Client: What surface does this minibinder cover on its target, ribosome-binding factor A from Flavobacteriia?

Consultant: It spans several strands and neighboring helices, out to the C-terminal tail. All structures and binding changes here come from computation, not laboratory measurement.

Client: The target sequence is MDSNRQQKVGKLFQEELAEAFRKWASELFPGNLVSVTEVKVTPDLSIAKVFISIFPNDKKDEILQEINTQAPYFRGILSKGAAKNMRLTPELIFRLDPTLDEMDKIDRALSGKGNNPIL

The starting binder is SEEDERKRRERRRKIRILLAGIAILPRKEQREHLDRLIFIIDGGFSLDEALRRLDELIEDFRKYISEADFREAERLAN

A model of the two together, with the target as the first chain:
């Protein structure tokens, strides 16, 4: 149950980080689209949980590991942008978007691995 | 038949375009469009009707992503 301030900060972070991740991934992982679907901040705004979407998800663990290595880079983008007027830029925690599993099932069915008759 | 096989390939491509585009949408829009995609896939529609519904869904979802992101979704679907 997020306050109005938490929701506004989360939306601004989501928009800024989604653009940052797409640009970042276009150079390092050109076979994948990488974006941010949601950002949830804690009530004291000290931590931002960032939900990452990856398609196709064939390298999801590798990409997530590299994102974690680059956390200071992404935090720096926020500190210069959406978080510039905050006392402290939140620490970032990255999670895979839970919808990825559902989309992966559909994508695998397209390659003939499922029994869906329309595929 | 060859025509049916061509249409099935076209359907798979359109589904993959939607998967790629839906993957990068914000959570609220992502859920809405994915539910519509699943309905088309599981709905028992004829091949022609499924293709028509997929085209409508693609046109609707383009309102939520940039042209650059849509072109990338098309590239990844091939």
């Amino acid at each position: 149950m997020d306050s109005n301030r938490q929701q506004k900060v989360g939306k601004l972070f989501q928009e800024e980080l989604a653009e940052a991740f797409r640009k970042w991934a276009s150079e390092l992982f050109p076979g994948n689209l990488v974006s941010v679907t949601e950002v949830k901040v804690t009530p004291d705004l000290s931590i931002a949980k960032v939900f990452i979407s990856i398609f196709p998800n064939d390298k999801k663990d590798e990409i997530l590991q590299e994102i974690n290595t680059q956390a200071p880079y992404f935090r720096g983008i926020l500190s210069k942008g959406a978080a510039k007027n905050m006392r402290l830029t939140p620490e970032l925690i990255f999670r895979l978007d839970p919808t990825l599993d559902e989309m992966d099932k559909i994508d695998r069915a397209l390659s003939g691995k499922g029994n869906n008759p329309i595929l | 038949s060859e025509e049916d096989e061509r249409k099935r390939r076209e359907r798979r491509r359109k589904i993959r375009i939607l998967l790629a585009g839906i993957a990068i949408l914000p959570r609220k829009e992502q859920r809405e469009h994915l539910d519509r995609l699943i309905f088309i896939i599981d709905g028992g529609f004829s091949l022609d009707e499924a293709l028509r519904r997929l085209d409508e869904l693609i046109e609707d979802f383009r309102k939520y992503i940039s042209e650059a992101d849509f072109r990338e979704a098309e590239r990844l679907a091939n």

Binder Ala20, in helix 1, touches target Phe55. What does A20F do to affinity?

Consultant: It lowers predicted affinity. The ring adds target Leu33 and Pro56, but binder Arg16, Ala23 and Ile24 each lose some packing, which may offset that.

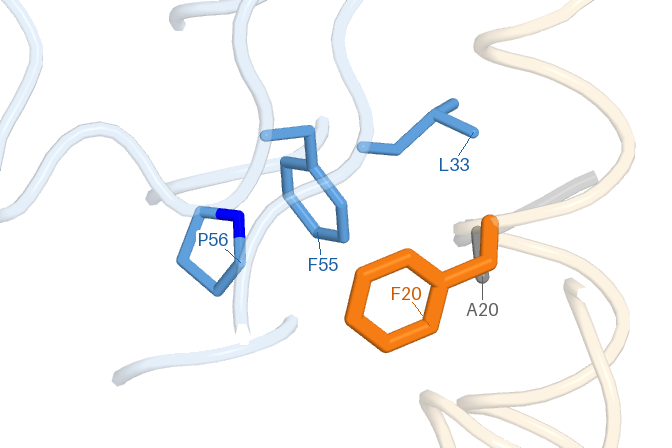
A20F beside target Leu33, Phe55 and Pro56, with the old side chain gray, the new one orange and target residues blue. Dashes in these pictures mark polar contacts in a single prediction; the text counts only contacts that most of the models share.

Client: Binder Leu19 nestles against target Phe55, Met103, Ile106 and Asp107. Say we introduce L19I: gain, loss or no change?

Consultant: A predicted loss. Isoleucine misses Asp107, and binder Arg12 leaves target Leu110. Branching nearer the backbone probably fits less well.

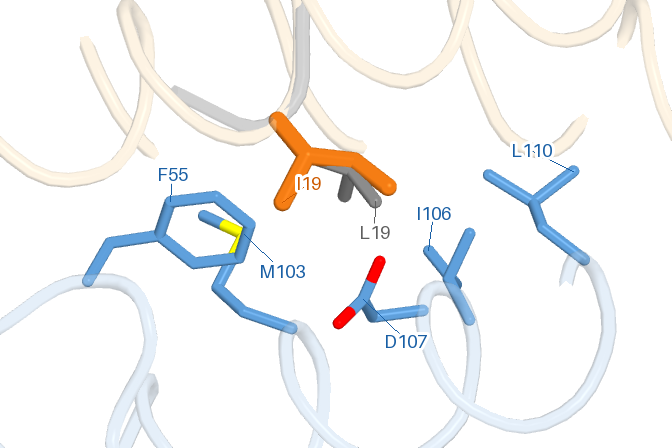
L19I among target Phe55, Met103, Ile106 and Asp107.

Client: In the loop, binder Leu25 grazes target Thr37 and Pro26 meets target Gln14. Would L25I/P26G hurt the grip?

Consultant: Yes, predicted binding falls sharply, and no reliable pose emerges. Glycine may loosen the loop, but the mutations can't be separated.

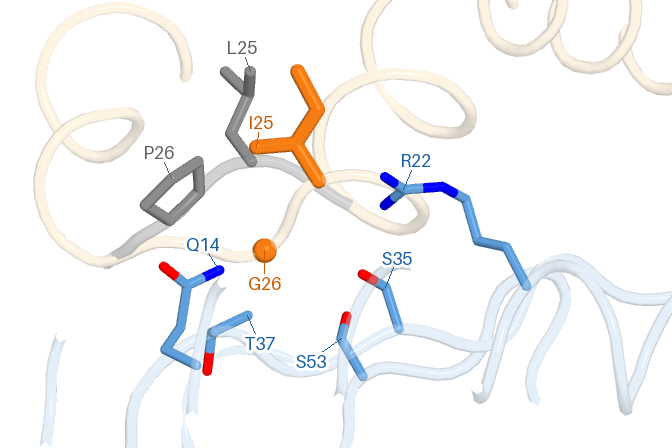
L25I/P26G overlaid on the lead's pose, near target Gln14 and Thr37.

Client: Binder Arg27 has a backbone hydrogen bond with target Thr37 and salt bridges to Glu38 and Asp97. Pairing a change there with one at Ala20, is A20F/R27V stronger or weaker than the current lead?

Consultant: Much weaker, as modelled. Valine touches Thr37 but loses the hydrogen bond and the bridges, plausibly adding to the cost of Phe20.

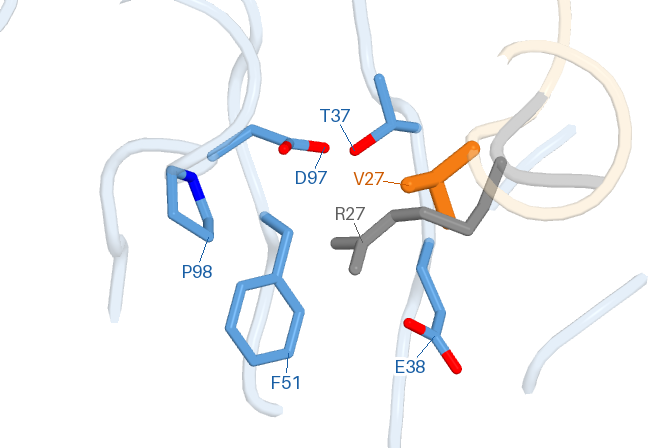
R27V near target Thr37, Glu38 and Asp97.

Client: Binder Ile38, in helix 2, lies against target Glu102. Your verdict on I38K?

Consultant: Tighter in the prediction, so it becomes the current lead. Lysine forms a salt bridge with Glu102, likely suiting that acid better than a hydrocarbon does.

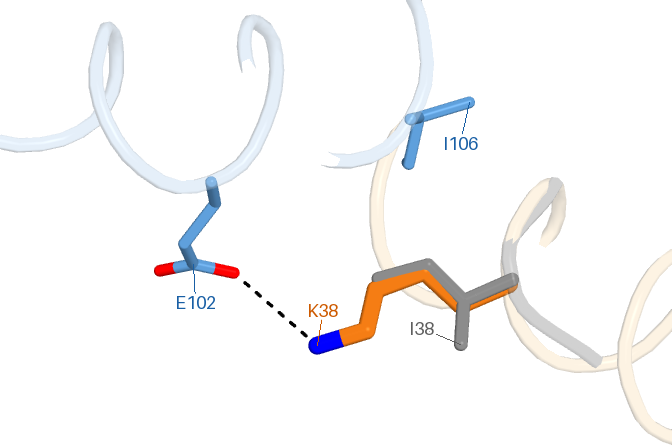
I38K beside target Glu102 and Ile106.

Client: Binder Arg16 pairs with target Asp107, Arg27 with Glu38 and Asp97, and Ile41 touches Ile106 and Ile118. What does R16N/R27F/I41Y do?

Consultant: It greatly lowers predicted affinity, leaving the binder's placement uncertain. Removing both arginines from an acidic surface may contribute.

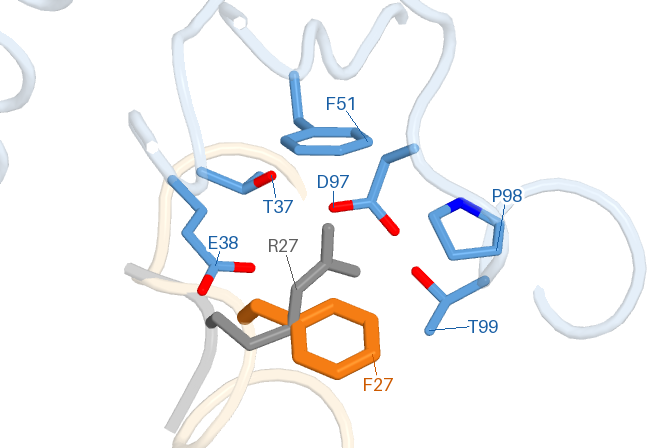
R27F near target Thr37, Glu38 and Asp97.

Client: Say we try L19D, replacing the binder leucine beside target Phe55 and Met103. Gain or loss?

Consultant: A large computed loss. Aspartate puts charge into a greasy patch, close to the like charge of target Asp107. Binder Arg16 also loses its bridge to Asp107.

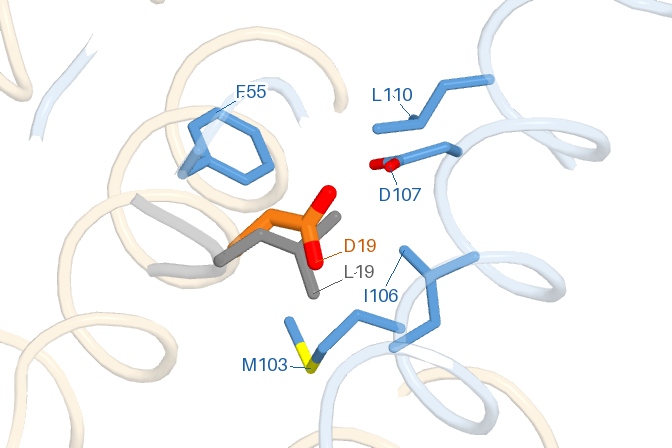
L19D among target Phe55, Met103, Ile106 and Asp107.

Client: Would L19N/D69I hurt? It changes that same leucine and binder Asp69, which pairs with target Arg22.

Consultant: Yes, severely, by prediction. Asn19 hydrogen-bonds to the backbone of target Met103 but leaves Phe55, while Ile69 touches Arg22 without a salt bridge. Either could be costly.

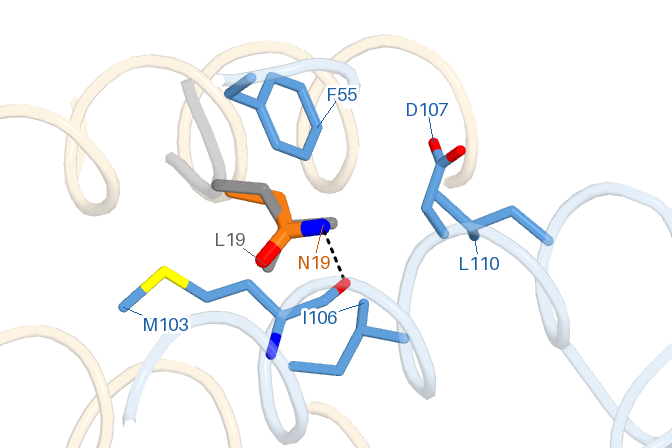
L19N near target Phe55, Met103 and Ile106.

Client: Binder Ile41 contacts target Ile106 and Ile118. Is I41Y alone stronger or weaker?

Consultant: Weaker, as computed. Tyrosine keeps Ile118 but loses Ile106, perhaps because its ring fits poorly between them.

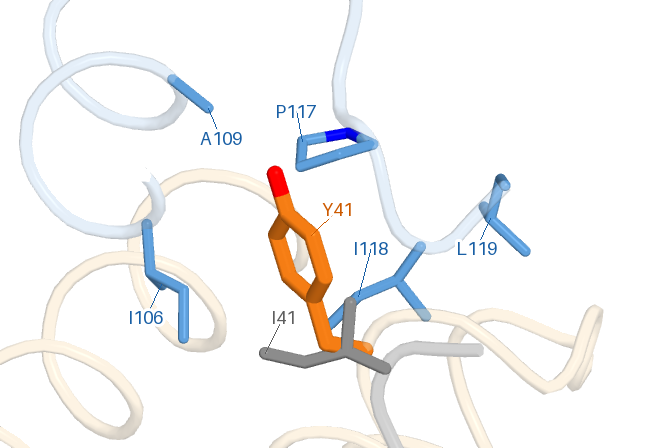
I41Y near target Ile106 and Ile118.

Client: Binder His33, Asp35 and Glu67 make no lasting target contact. Your verdict on H33F/D35R/E67D?

Consultant: About the same predicted binding, so the lead stays. The replacements also remain out of contact, which probably explains it.

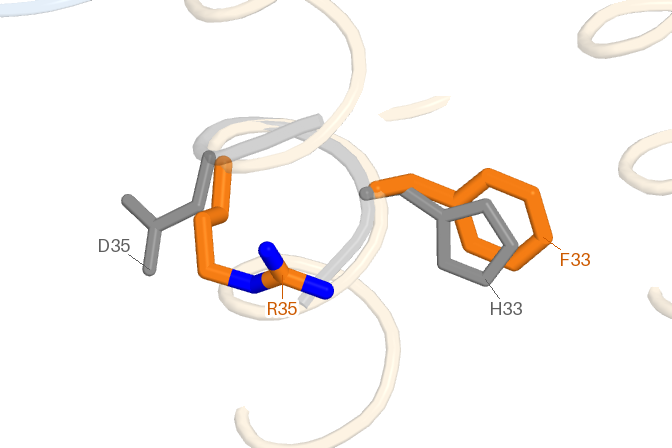
H33F and D35R, with no target residue close enough to draw.

Client: Binder Leu34 touches target Glu102 and Met103, Ile41 touches Ile106 and Ile118, and Leu76 touches Gly31 and Leu33. What does L34M/I41V/L76H do?

Consultant: It sharply lowers expected affinity. Met34 adds target Thr99, Val41 trades both isoleucines for Leu119, and His76 swaps Gly31 for Asn32. Poorer hydrophobic packing is one possible cause.

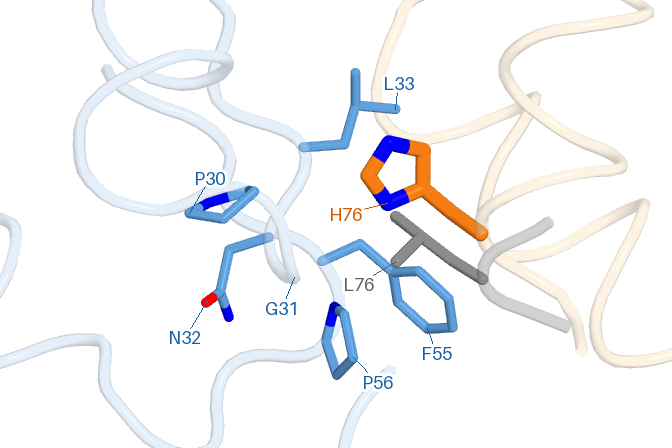
L76H near target Gly31, Asn32 and Leu33.

Client: Binder Arg12 rests on target Leu110, Leu25 brushes Thr37, and Leu34 meets Glu102 and Met103. Say we make R12H/L25F/L34Y?

Consultant: A large predicted loss. Those contacts persist and Tyr34 adds target Ile106, but binder Arg16, Ala23 and Ile24 shed packing. The rings might unsettle helix 1, though no single cause stands out.

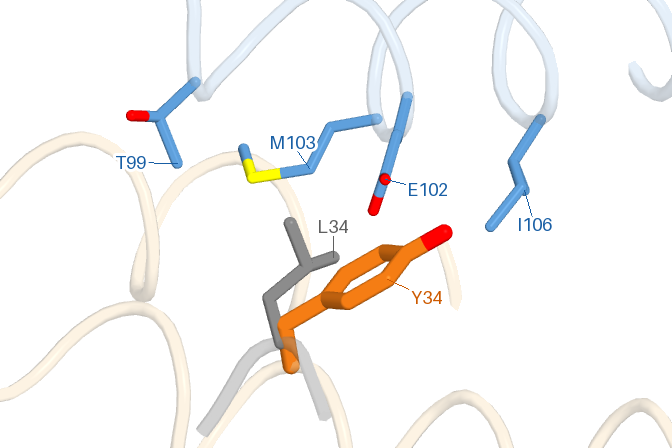
L34Y near target Glu102, Met103 and Ile106.

Client: Binder Ile15 touches target Leu110, Arg31 pairs with Glu102, and Ala68 has no regular partner. Would I15L/R31F/A68F hurt?

Consultant: Yes, modelled binding is far weaker. Leu15 keeps Leu110 and Phe68 finds no partner. Phe31 only skims target Thr99, making the lost salt bridge a plausible suspect.

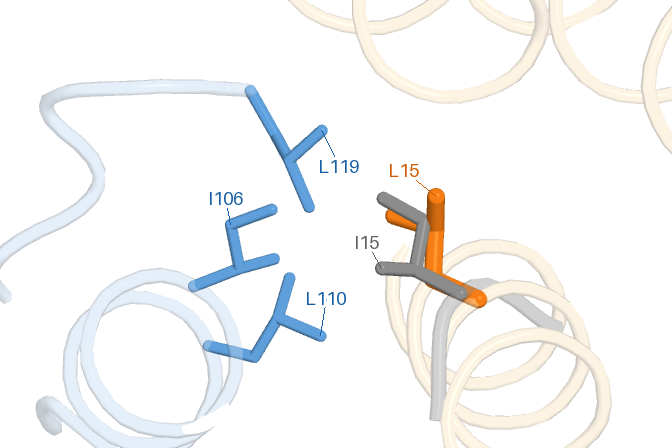
I15L near target Ile106, Leu110 and Leu119.

Client: I15Q/A68E/R75T changes that same isoleucine and alanine, plus binder Arg75, which hydrogen-bonds to the backbone of target Pro30. Stronger or weaker?

Consultant: Neither: it is predicted to be on par, and the lead stays. Gln15 still meets target Leu110, while Glu68 and Thr75 make no steady contact. The hydrogen bond seems dispensable here.

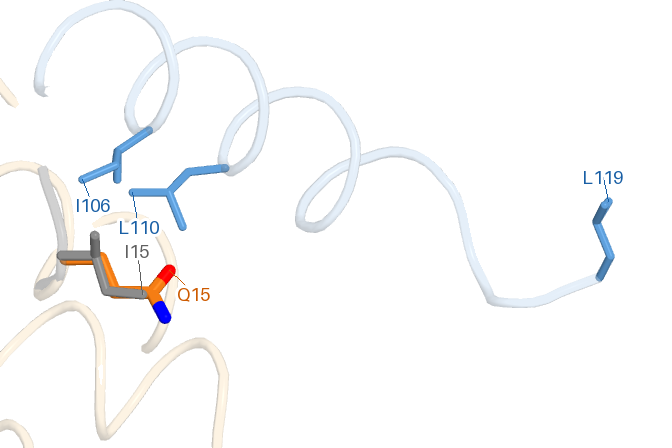
I15Q near target Ile106, Leu110 and Leu119.

Client: Binder Arg11 touches target Leu119, and Arg27 holds Thr37, Glu38 and Asp97. Your verdict on R11I/R27S?

Consultant: Tighter, as modelled, and both mutations enter the lead. Ile11 settles on target Ile118, and binder Arg8 now engages Pro117, Ile118 and Leu119. Ser27 loses the salt bridges but keeps the backbone bond to Thr37. A better hold on the tail may compensate, though neither mutation is isolated.

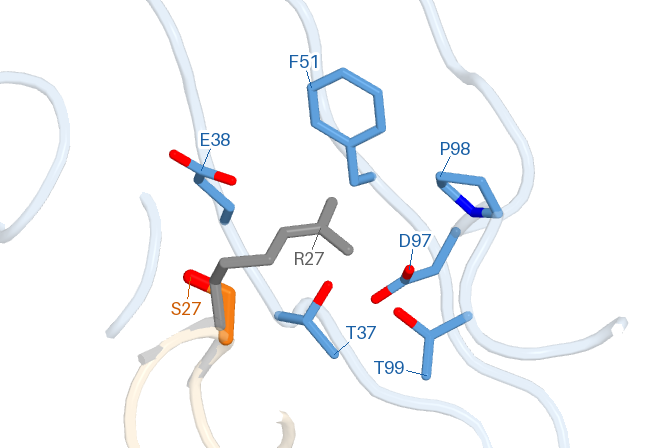
R27S near target Thr37, Glu38 and Asp97.

Client: Binder Ala20 touches target Phe55, Pro26 meets Gln14, and Asp42 grazes Asn116. What does A20F/P26G/D42N do?

Consultant: It greatly lowers computed affinity. Phe20 adds target Leu33 and Pro56, Asn42 changes little, and Gly26 leaves Gln14. Both variants with Gly26 fare poorly, hinting that proline's rigidity matters.

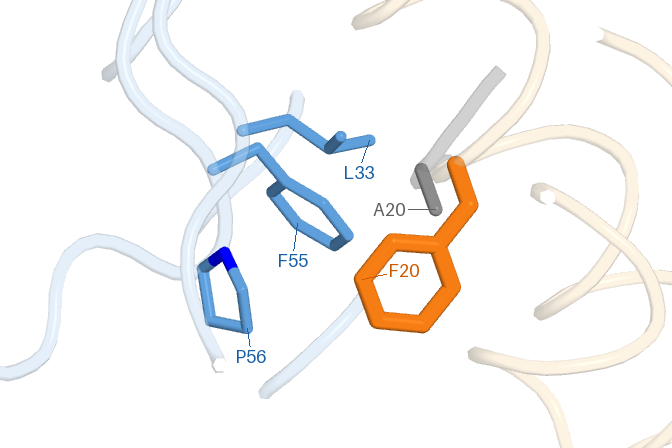
A20F beside target Leu33, Phe55 and Pro56.

Client: Binder Ala73, in helix 4, has no consistent target contact. Say we introduce A73F: gain or loss?

Consultant: A predicted gain, and it joins the lead. The ring reaches target Leu33, likely covering more hydrophobic surface, and binder Glu72 gains a salt bridge to target Arg22.

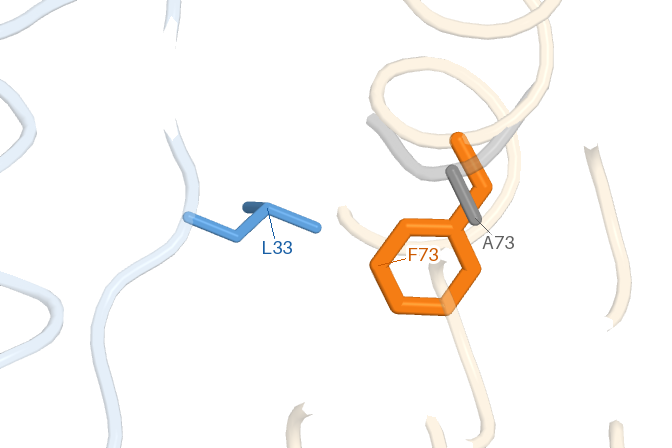
A73F beside target Leu33.

Client: Would A20V hurt, replacing the binder alanine against target Phe55?

Consultant: Yes, it is expected to weaken binding. Valine adds target Leu33, but binder Ile24 loses target Arg22 and Pro26 loses Gln14. The binder may shift to accommodate it.

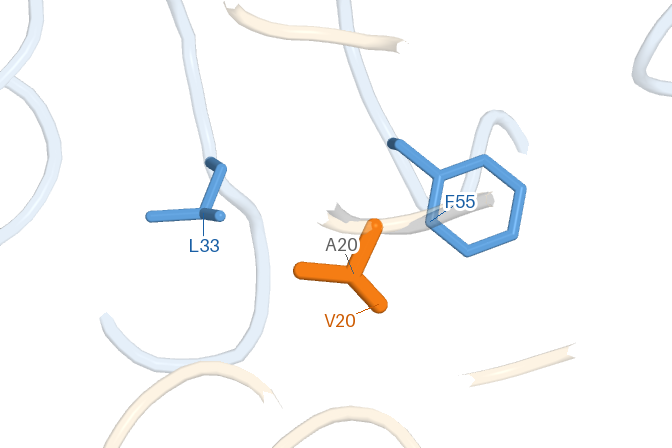
A20V beside target Leu33 and Phe55.

Client: Binder Ala20 touches target Phe55, Ser27 bonds to Thr37's backbone, and Gln30 rests on Thr99. Is A20F/S27R/Q30M stronger or weaker?

Consultant: Stronger in the prediction, and it takes the lead. Phe20 covers target Leu33, Phe55 and Pro56, and Met30 spans Thr37 and Thr99. Arg27 restores the bridges to Glu38 and Asp97, despite nearby target Lys40. No mutation gets sole credit, and since A20F alone scores as a setback earlier, its effect may depend on context.

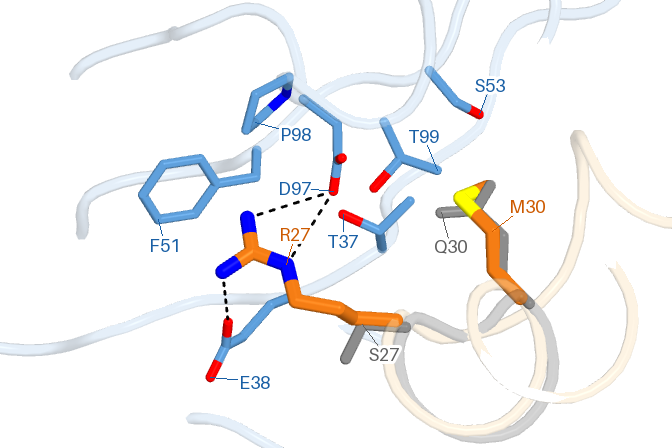
S27R and Q30M near target Thr37, Glu38, Asp97 and Thr99.

Client: Which design is best overall?

Consultant: That last variant, R11I/A20F/Q30M/I38K/A73F relative to the start. It has a confidently modelled interface and far stronger predicted binding.

Its sequence is SEEDERKRREIRRKIRILLFGIAILPRKEMREHLDRLKFIIDGGFSLDEALRRLDELIEDFRKYISEADFREFERLAN

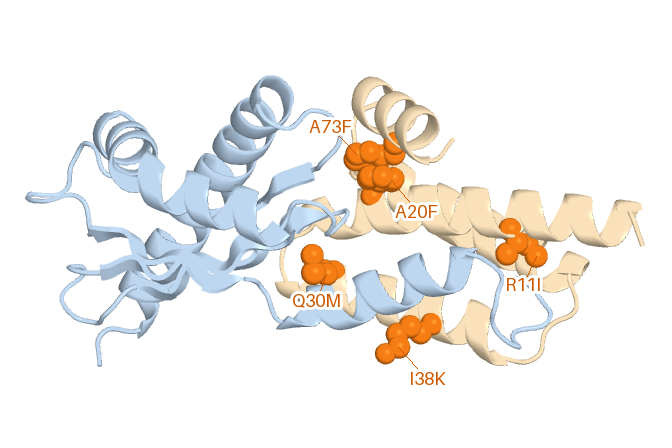
The final complex, with the target pale blue, the binder pale orange and side chains that differ from the start as orange spheres.

Client: So what does this target want from a binder?

Consultant: The predictions favor hydrophobic packing bordered by complementary charges. Binder position 19 prefers leucine against target Phe55, Met103 and Ile106. Phenylalanine at 73 suits target Leu33, and isoleucine at 41 outperforms tyrosine beside Ile106. Lysine at 38 suits target Glu102, and the best design keeps Arg31 there too, with Arg16 on target Asp107.

With evidence only from combinations, they also favor Ile11 on the target's tail, Met30 over target Thr37 and Thr99, Leu34 on Met103, and proline at binder position 26. At 27, arginine and serine both preserve the backbone bond to target Thr37.

They argue against charge or isoleucine at 19, enlarging Ala20 on its own, and combinations that put glycine at 26 or hydrophobic residues at 27 or 31.